What a LysR-type regulator asks of a nanobody: a walk through one computed interface

One glutamate stands out in this site. It sits on a target helix, and a nanobody arginine pairs with it by charge while several aromatic side chains crowd around it. The target is a LysR family transcriptional regulator from Planctomycetota, and the sequence used may be a single domain of it. Proteins of this family are bacterial transcription factors that bind DNA. The structures here are computed, and every effect on binding is a model's prediction, not a laboratory result.

Target: MAHRKHRGPRSRARLTPRVKVWLEVNGRYGFGFGIAEILRAVEQAGSIKQAAGDLGKSYRYVWSRIKEAEDAIGQSLVETQVGGQGTQRSFLTETARRFVAEFLAMRGRMLEVMEKEFAKRFAPAGTV
Starting nanobody: EVQLVESGGGLVQAGGSLRLSCVASGIFGPLHVIAWYRQPPGNERDWVATIMDTIYQKADSVKGRFTVSRDNAKNTLYLQMNSLEPEDTATYYCWDIMSTIWGQGTLVTVSS

Here is the predicted structure of the unmutated complex.
Amino acid sequence: MAHRKHRGPRSRARLTPRVKVWLEVNGRYGFGFGIAEILRAVEQAGSIKQAAGDLGKSYRYVWSRIKEAEDAIGQSLVETQVGGQGTQRSFLTETARRFVAEFLAMRGRMLEVMEKEFAKRFAPAGTV
Amino acid sequence: EVQLVESGGGLVQAGGSLRLSCVASGIFGPLHVIAWYRQPPGNERDWVATIMDTIYQKADSVKGRFTVSRDNAKNTLYLQMNSLEPEDTATYYCWDIMSTIWGQGTLVTVSS
């Protein structure tokens, strides 16, 4: 019989429930948590390039995720305007703000249900 | 890093009003999504409202009586509760949906 290293007593690993949800448009992926995070980063940073840096992603990746979502939904989600002194700022359209708000609210409701179900089924504490 | 502290709970007679506050510290921006939940004594938590920026949703049971708002300059969410009923008795929590951090709650007791 092969030997096993015995780990000494220590705290059990904590299980933490999570959910993955997304919206489809005509049977295609349209909007999910990842695009919601990207859109929030764009609004906070004021540019797609800076948002990509803040997320640890390439500019091309973030840009393509935005364009895919815009194509699926059929509406603009990010606009760029030139301000005074030639400065540029990217910001969310009203549609994008609505999608982010409603999607995250809906996902939050589902996660809370998952937390309650997890507590019932893994009581008194999560186990590995 | 997010911390949420609710306040404004207390004892109130039916028909009365209270305003709850939820002060957020840590990362807090205009697209931060926060919800109000309540847990009646001996019951499961119920959703009350969710807000991001100026976009909000409320449970049917509180429409017309509760108003949700935020003050981004103060990192504070509000729940204005009017026409309170004994069934509104609960511990009220705010919840940061993105970090999954709950506040510790504030007790609201509505007497008949």
């Amino acid at each position: 019989m092969a030997h096993r290293k015995h780990r000494g007593p220590r705290s059990r690993a904590r299980l933490t429930p999570r959910v993955k949800v997304w919206l489809e448009v005509n049977g295609r992926y349209g909007f999910g948590f990842g695009i919601a995070e990207i859109l929030r980063a764009v609004e906070q940073a004021g540019s797609i390039k800076q948002a990509a840096g803040d997320l640890g992603k390439s500019y091309r990746y973030v840009w393509s995720r935005i364009k895919e979502a815009e194509d699926a939904i059929g509406q603009s989600l990010v606009e760029t305007q030139v301000g005074g002194q030639g400065t540029q700022r990217s910001f969310l359209t009203e549609t994008a703000r609505r999608f982010v708000a409603e999607f995250l609210a809906m996902r939050g409701r589902m996660l809370e249900v998952m937390e309650k179900e997890f507590a019932k089924r893994f009581a008194p504490a999560g186990t590995v | 890093e997010v911390q949420l502290v609710e306040s404004g709970g207390g004892l109130v007679q039916a028909g009365g009003s209270l305003r709850l506050s939820c002060v957020a510290s840590g990362i807090f921006g205009p697209l931060h999504v926060i919800a109000w939940y309540r847990q009646p004594p001996g019951n499961e938590r119920d959703w009350v409202a969710t807000i991001m920026d100026t976009i909000y949703q409320k449970a049917d049971s509180v429409k017309g009586r509760f108003t949700v708002s935020r003050d981004n300059a103060k990192n504070t969410l509000y729940l204005q509760m009017n026409s309170l009923e004994p069934e509104d008795t609960a511990t009220y929590y705010c919840w940061d949906i993105m970090s999954t951090i709950w506040g510790q709650g504030t007790l609201v007791t509505v007497s008949s």

Numbering runs sequentially along each chain, so the nanobody positions are not in a standard antibody scheme. The glutamate is the target's E112. The nanobody's R45 forms a salt bridge with it, and the nanobody's Y37, W95 and W102 lie against it. Nearby, the nanobody's E44 pairs with the target's K116 and K120. CDR2 covers the stretch of target from R97 to A105, while CDR1 and part of CDR3 reach R40 and L104. This starting nanobody is the first working design.

The first mutant carries T to V at position 50, in CDR2. It is far less likely to bind, by the model, and the working design stays as it is. In the working design T50 rests against the target's A105; for V50 the model settles on no reliable placement. Valine is close to threonine in size but has no hydroxyl, so the lost polar group may matter, although no hydrogen bond from T50 to the target is seen.

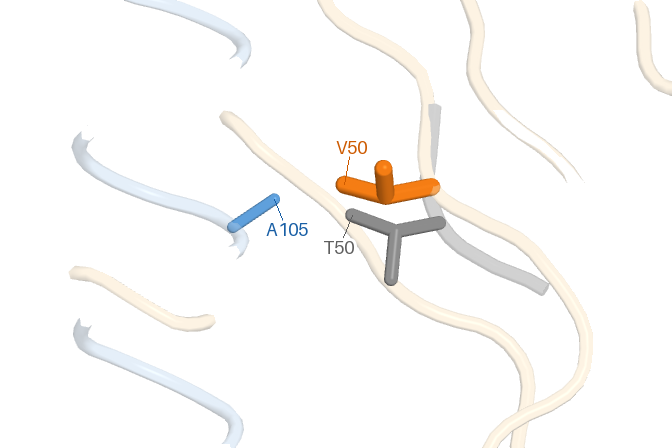
Close-up of T50V beside the target's A105, with the old side chain in gray, the new one in orange and the target in blue. Here and below, any dashes link polar atoms that lie close in one sampled model; the discussion ignores those that don't recur across predictions.

Next comes L to M at position 31, in CDR1. Predicted affinity increases, and the mutation is carried forward. L31 makes a backbone hydrogen bond to the target's R40 and lies against R40 and E43. M31 keeps all of this and also reaches Q44. Methionine's longer, unbranched side chain probably accounts for the extra reach.

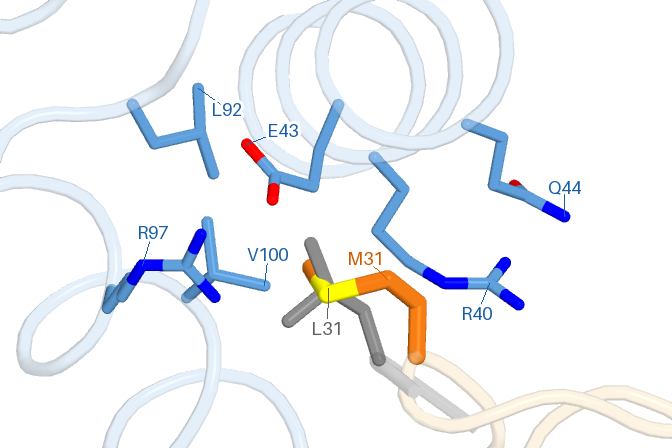
Close-up of L31M with the target's R40, E43, Q44, L92, R97 and V100.

At position 100, in CDR3, the following mutant changes T to W. The predicted effect is strongly negative, and the mutation is dropped. T100 makes only light contact with the target's R18, L111 and E115, and W100 has no placement the model trusts. With so little contact to begin with, the structures do not explain the size of the loss.

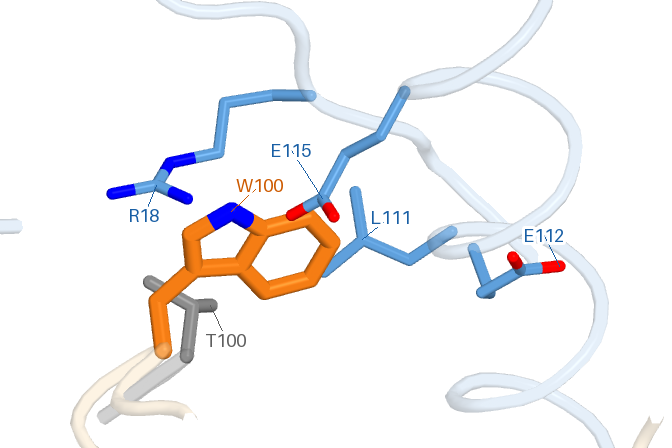
Close-up of T100W, laid onto the earlier design's pose, with the target's R18, L111, E112 and E115.

Another CDR3 mutant has M to K at position 98. The change is computed to be highly unfavorable, so M98 stays. That methionine sits among the target's F33, E37, R40 and L104, whereas K98 cannot be placed with confidence. A likely reason is that lysine brings a positive charge to a spot lined partly by the apolar F33 and L104 and by R40, which is itself positive.

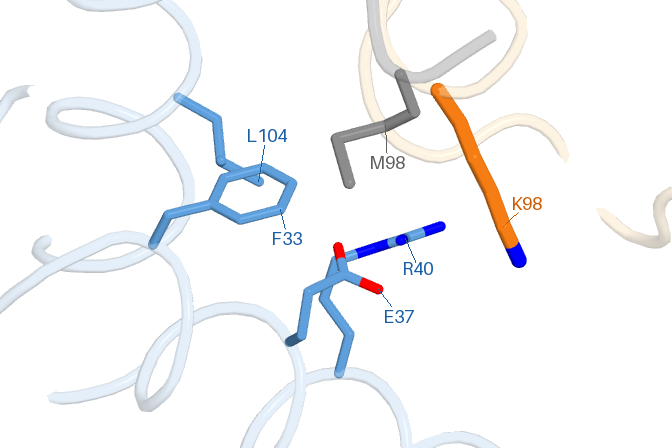
Close-up of M98K, laid onto the earlier design's pose, with the target's F33, E37, R40 and L104.

One residue earlier in the same loop, the mutation is I to E at position 97. By the model, the interaction becomes much weaker, and the working design is unchanged. I97 lies against the target's G108, and E97 finds no dependable position there. Glycine has no side chain to answer a negative charge, so trading an apolar group for a charged one probably costs contact and returns little.

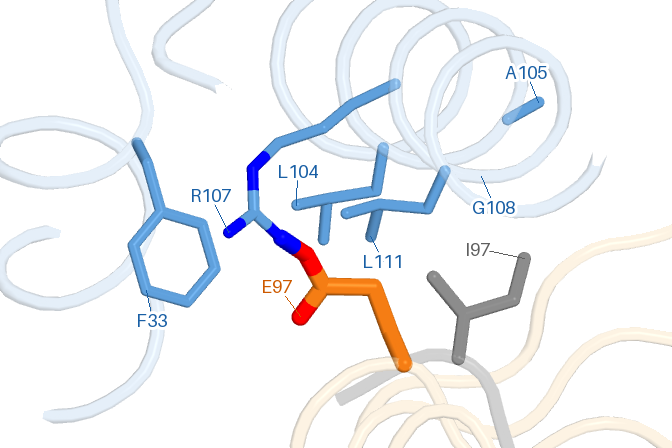
Close-up of I97E with the target's F33, L104, A105, R107, G108 and L111.

In CDR2, the next mutant has I to L at position 55. Predicted affinity decreases, though not drastically, and I55 is retained. Isoleucine touches the target's R97, R98 and A101; leucine keeps only A101. Elsewhere the nanobody's R45 gains a salt bridge with the target's E115, which evidently does not make up the difference in the prediction. The two side chains are equally large and both apolar, so their different branching is the probable cause.

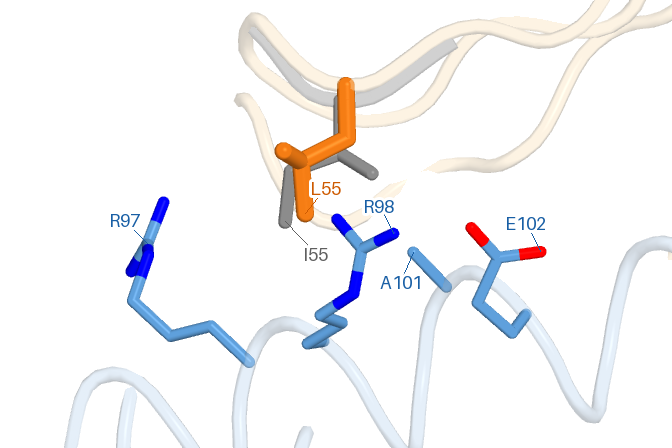
Close-up of I55L with the target's R97, R98, A101 and E102.

The same position is then changed from I to S. This mutant is far less likely to bind, by the model, and is set aside. The isoleucine's contacts with the target's R97, R98 and A101 have no reliable counterpart for S55. Serine is small and polar, and the lost apolar bulk is a reasonable explanation.

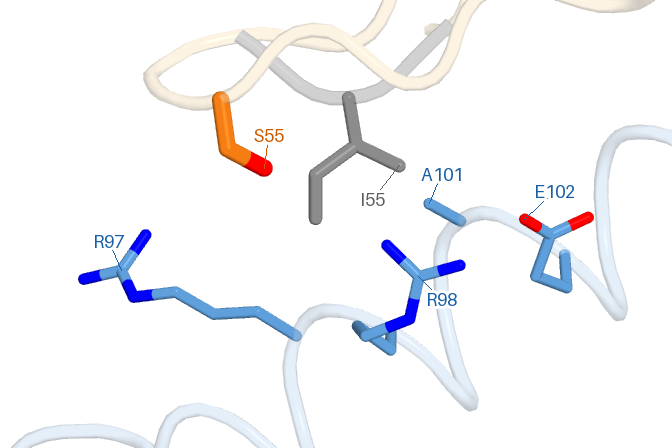
Close-up of I55S, laid onto the earlier design's pose, with the target's R97, R98, A101 and E102.

Back in CDR1, M to P at position 31 is tested. The predicted effect is negative and large, so M31 remains. The methionine has its backbone hydrogen bond to the target's R40 and its contacts with R40, E43 and Q44, while the model cannot place P31 with any certainty. Proline's short, rigid ring cannot stretch out as methionine does, which may be why the position suffers.

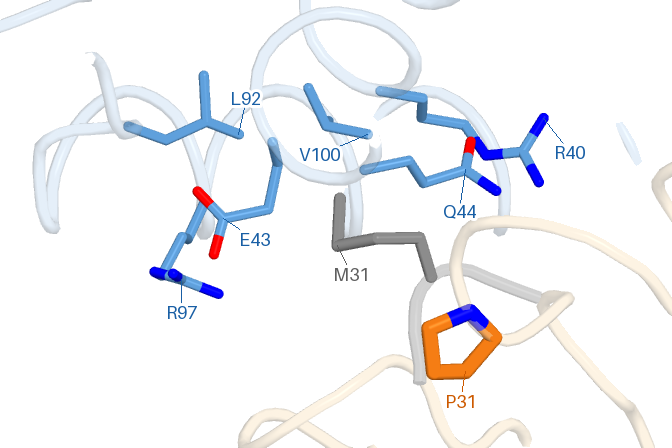
Close-up of M31P, laid onto the earlier design's pose, with the target's R40, E43, Q44, L92, R97 and V100.

V to A at position 33, also in CDR1, is the next mutation. The modelled interaction gets much weaker, and the valine stays. V33 rests against the target's L104, and the model gives no trustworthy position for A33. Alanine is apolar too but smaller, so it presumably fills less of the space beside the leucine.

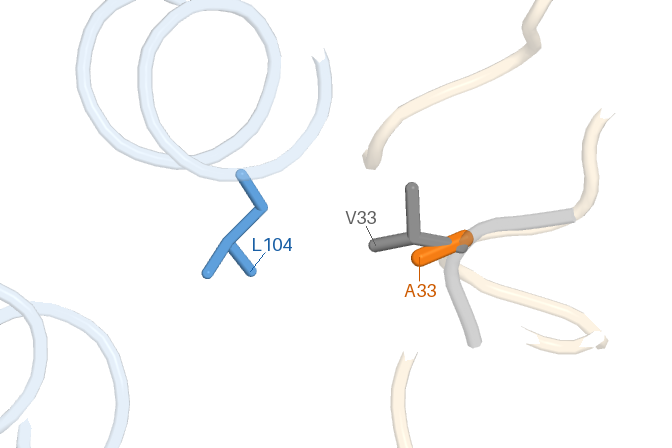
Close-up of V33A, laid onto the earlier design's pose, with the target's L104.

The mutant after that has Q to K at position 57, in CDR2. It is computed to be unfavorable, by a clear but not a large margin, and is not kept. Q57 both hydrogen-bonds to the target's E102 and lies against it. K57 forms a salt bridge with E102 instead, and the nanobody's W102 gains a hydrogen bond to the target's E115. On paper this looks like a fair exchange; the closer packing that glutamine had may be what is missed.

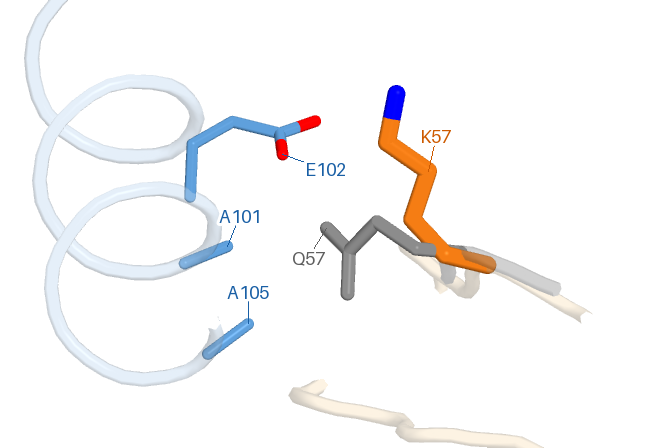
Close-up of Q57K with the target's A101, E102 and A105.

D to N at position 53, in CDR2, follows. Predicted affinity falls sharply, and D53 is kept. The aspartate forms a salt bridge with the target's R97, while N53 only grazes that arginine. Asparagine is almost the same size but has no charge, so the loss most likely reflects the missing ionic attraction.

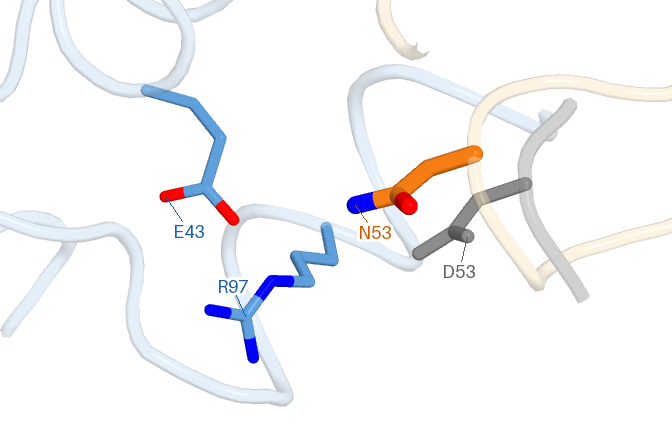
Close-up of D53N with the target's E43 and R97.

Position 100 is then changed from T to V. By the model this mutant is much less likely to bind, and the threonine stays. Here the contacts point the other way: T100 only brushes the target's R18, L111 and E115, whereas V100 settles firmly against L111. Better contact at this one residue does not translate into a better prediction, and the structures do not show why.

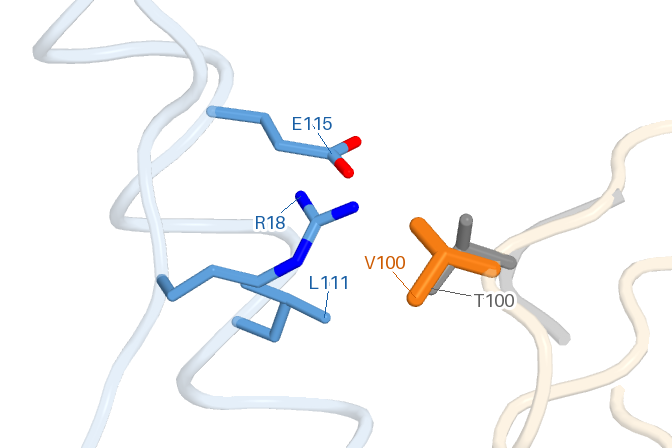
Close-up of T100V with the target's R18, L111 and E115.

In CDR1, V to Y at position 33 is next. The predicted effect is strongly negative, and the working design keeps its valine. The contact between V33 and the target's L104 is not reliably replaced, since the model is unsure where Y33 goes. Tyrosine is far bulkier than valine and carries a hydroxyl, so it may simply be too large for this spot.

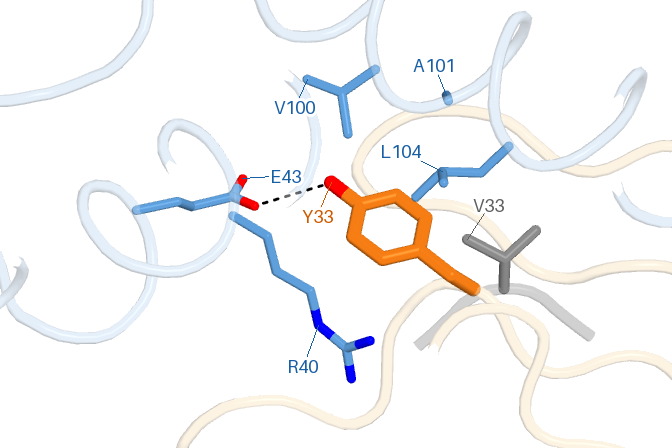
Close-up of V33Y with the target's R40, E43, V100, A101 and L104.

M to Q at position 31 comes next. The modelled interaction weakens greatly, and M31 is retained. Its contacts with the target's R40, E43 and Q44 give way to a glutamine that the model cannot position confidently. Glutamine is similar in length and flexibility but polar, which suggests that methionine's apolar character matters here, even beside polar and charged neighbors.

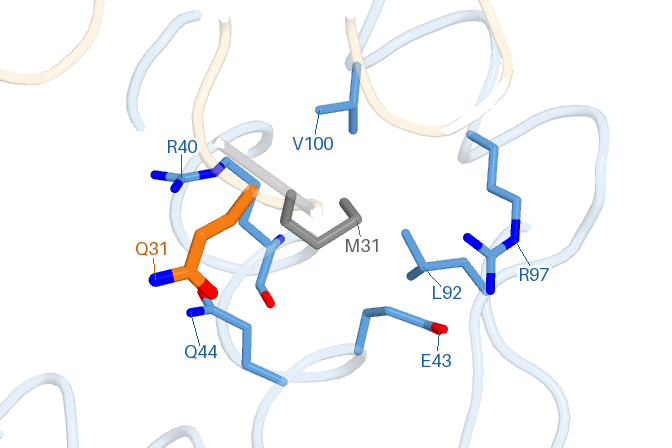
Close-up of M31Q, laid onto the earlier design's pose, with the target's R40, E43, Q44, L92, R97 and V100.

Position 55 now goes from I to D. The mutation is computed to be very unfavorable and is rejected. An acid facing the target's R97 and R98 might seem a natural match, but no dependable placement of D55 emerges. The loss of isoleucine's apolar surface probably outweighs any attraction between the charges.

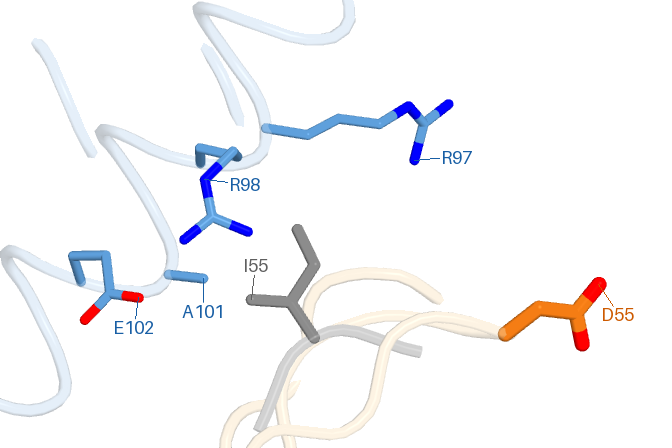
Close-up of I55D, laid onto the earlier design's pose, with the target's R97, R98, A101 and E102.

At position 100, T to R is the next mutation. Predicted affinity drops steeply, and the threonine remains. The nanobody as a whole shifts on the target, and R100 makes no lasting contact with it. With the pose itself changed, the outcome cannot be traced to any single interaction.

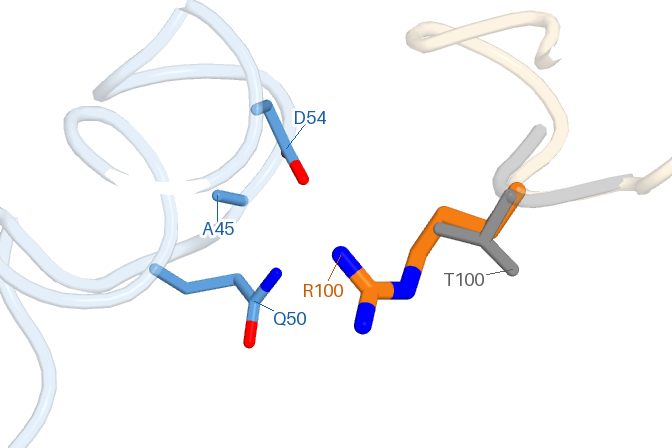
Close-up of T100R, with the old binder laid onto the new pose, showing the target's A45, Q50 and D54.

The next mutant has H to M at position 32, in CDR1. It is more likely to bind, by the model, and becomes the working design. The contacts hardly explain this, because H32 and M32 alike make only slight contact with the target's R40. Histidine can carry a positive charge, so removing it near an arginine may help, but that is a tentative reading.

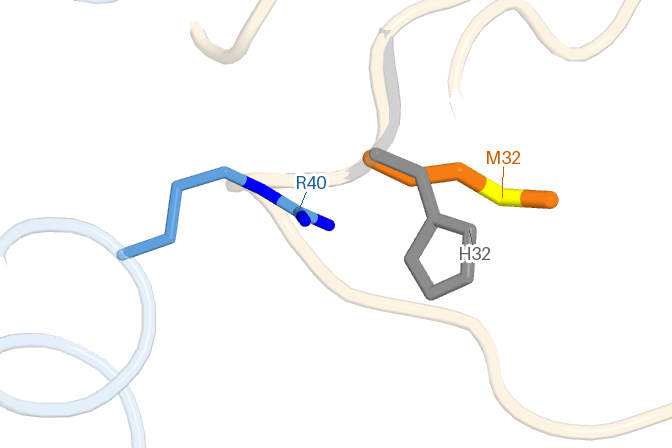
Close-up of H32M with the target's R40.

Q to E at position 57 is tried on this updated design. The predicted effect is negative and large, and Q57 stays. The glutamine's hydrogen bond and close contact with the target's E102 are replaced by a second negative charge beside that glutamate. Repulsion between the two acids is the likely cause.

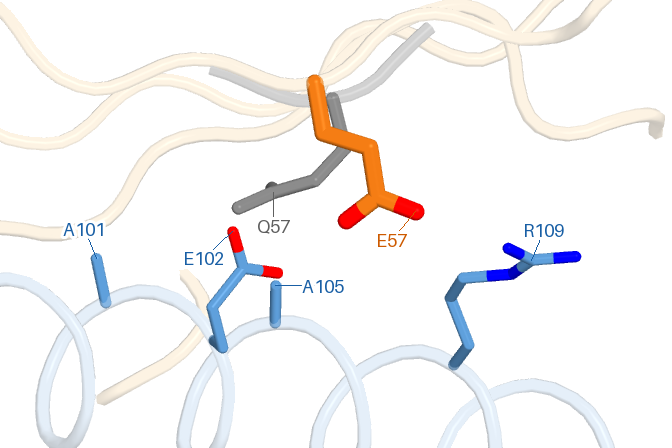
Close-up of Q57E with the target's A101, E102, A105 and R109.

W to F at position 95, in CDR3, is the mutation that follows. The modelled interaction becomes far weaker, and the tryptophan is kept. W95 lies against the target's G108, L111 and E112; F95 touches the first two lightly and loses E112. The nanobody's T100 moves into firmer contact with L111, without rescuing the prediction. Phenylalanine is the smaller aromatic, and probably covers too little of this surface.

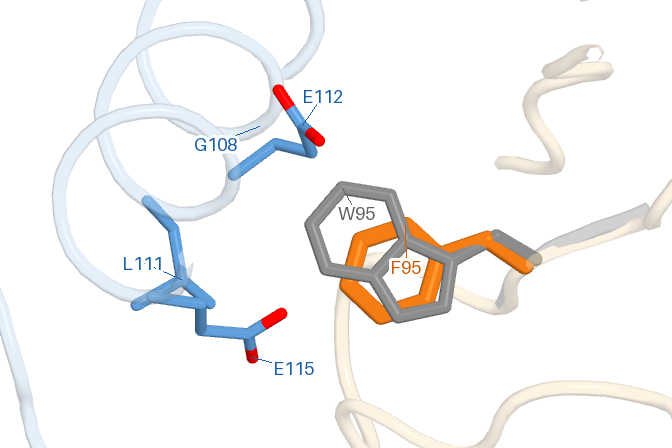
Close-up of W95F with the target's G108, L111, E112 and E115.

That is the last mutant. The best design overall is the working design with M31 and M32, and its predicted affinity is far higher than that of the starting nanobody.

Final nanobody: EVQLVESGGGLVQAGGSLRLSCVASGIFGPMMVIAWYRQPPGNERDWVATIMDTIYQKADSVKGRFTVSRDNAKNTLYLQMNSLEPEDTATYYCWDIMSTIWGQGTLVTVSS

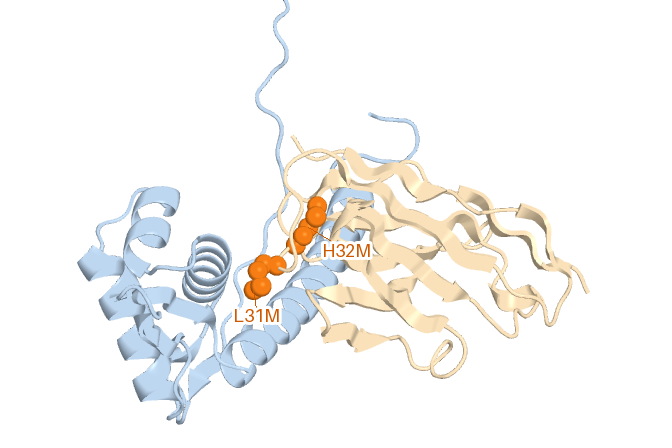
The whole final complex, with the target in pale blue, the binder in pale orange and the side chains that differ from the start as orange spheres.

What does this target want from a binder? The predictions favor a charged rim around an apolar middle. Around the target's E112, the final model keeps the nanobody's R45 as a salt-bridge partner, with Y37, W95 and W102 alongside, while E44 answers K116 and K120. Of these, only W95 is tested, and there a full tryptophan is preferred to phenylalanine. Facing R97, position 53 needs a real negative charge, not just a polar group of the same size.

Between these charges, the predictions favor side chains of particular sizes and shapes. Position 33 wants valine against L104, neither smaller nor much larger. Position 55 wants isoleucine: leucine is a moderate step down, while serine and aspartate are severe ones. Positions 97 and 98 favor their apolar isoleucine and methionine over the one charged residue tried at each. In CDR1, methionine does best at position 31 among the residues tried, and it also helps at position 32, for reasons that remain unclear.

Beside E102, position 57 favors neutral glutamine; lysine is tolerated less well, and glutamate is the one to avoid. Threonine is best left alone at positions 50 and 100, even though its contacts are modest and the reason at position 100 is unknown. The broader lesson is that a new contact or a plausible charge pair does not guarantee a better prediction: V100 gains contact, K57 gains a salt bridge, and both mutants are still predicted to bind less well.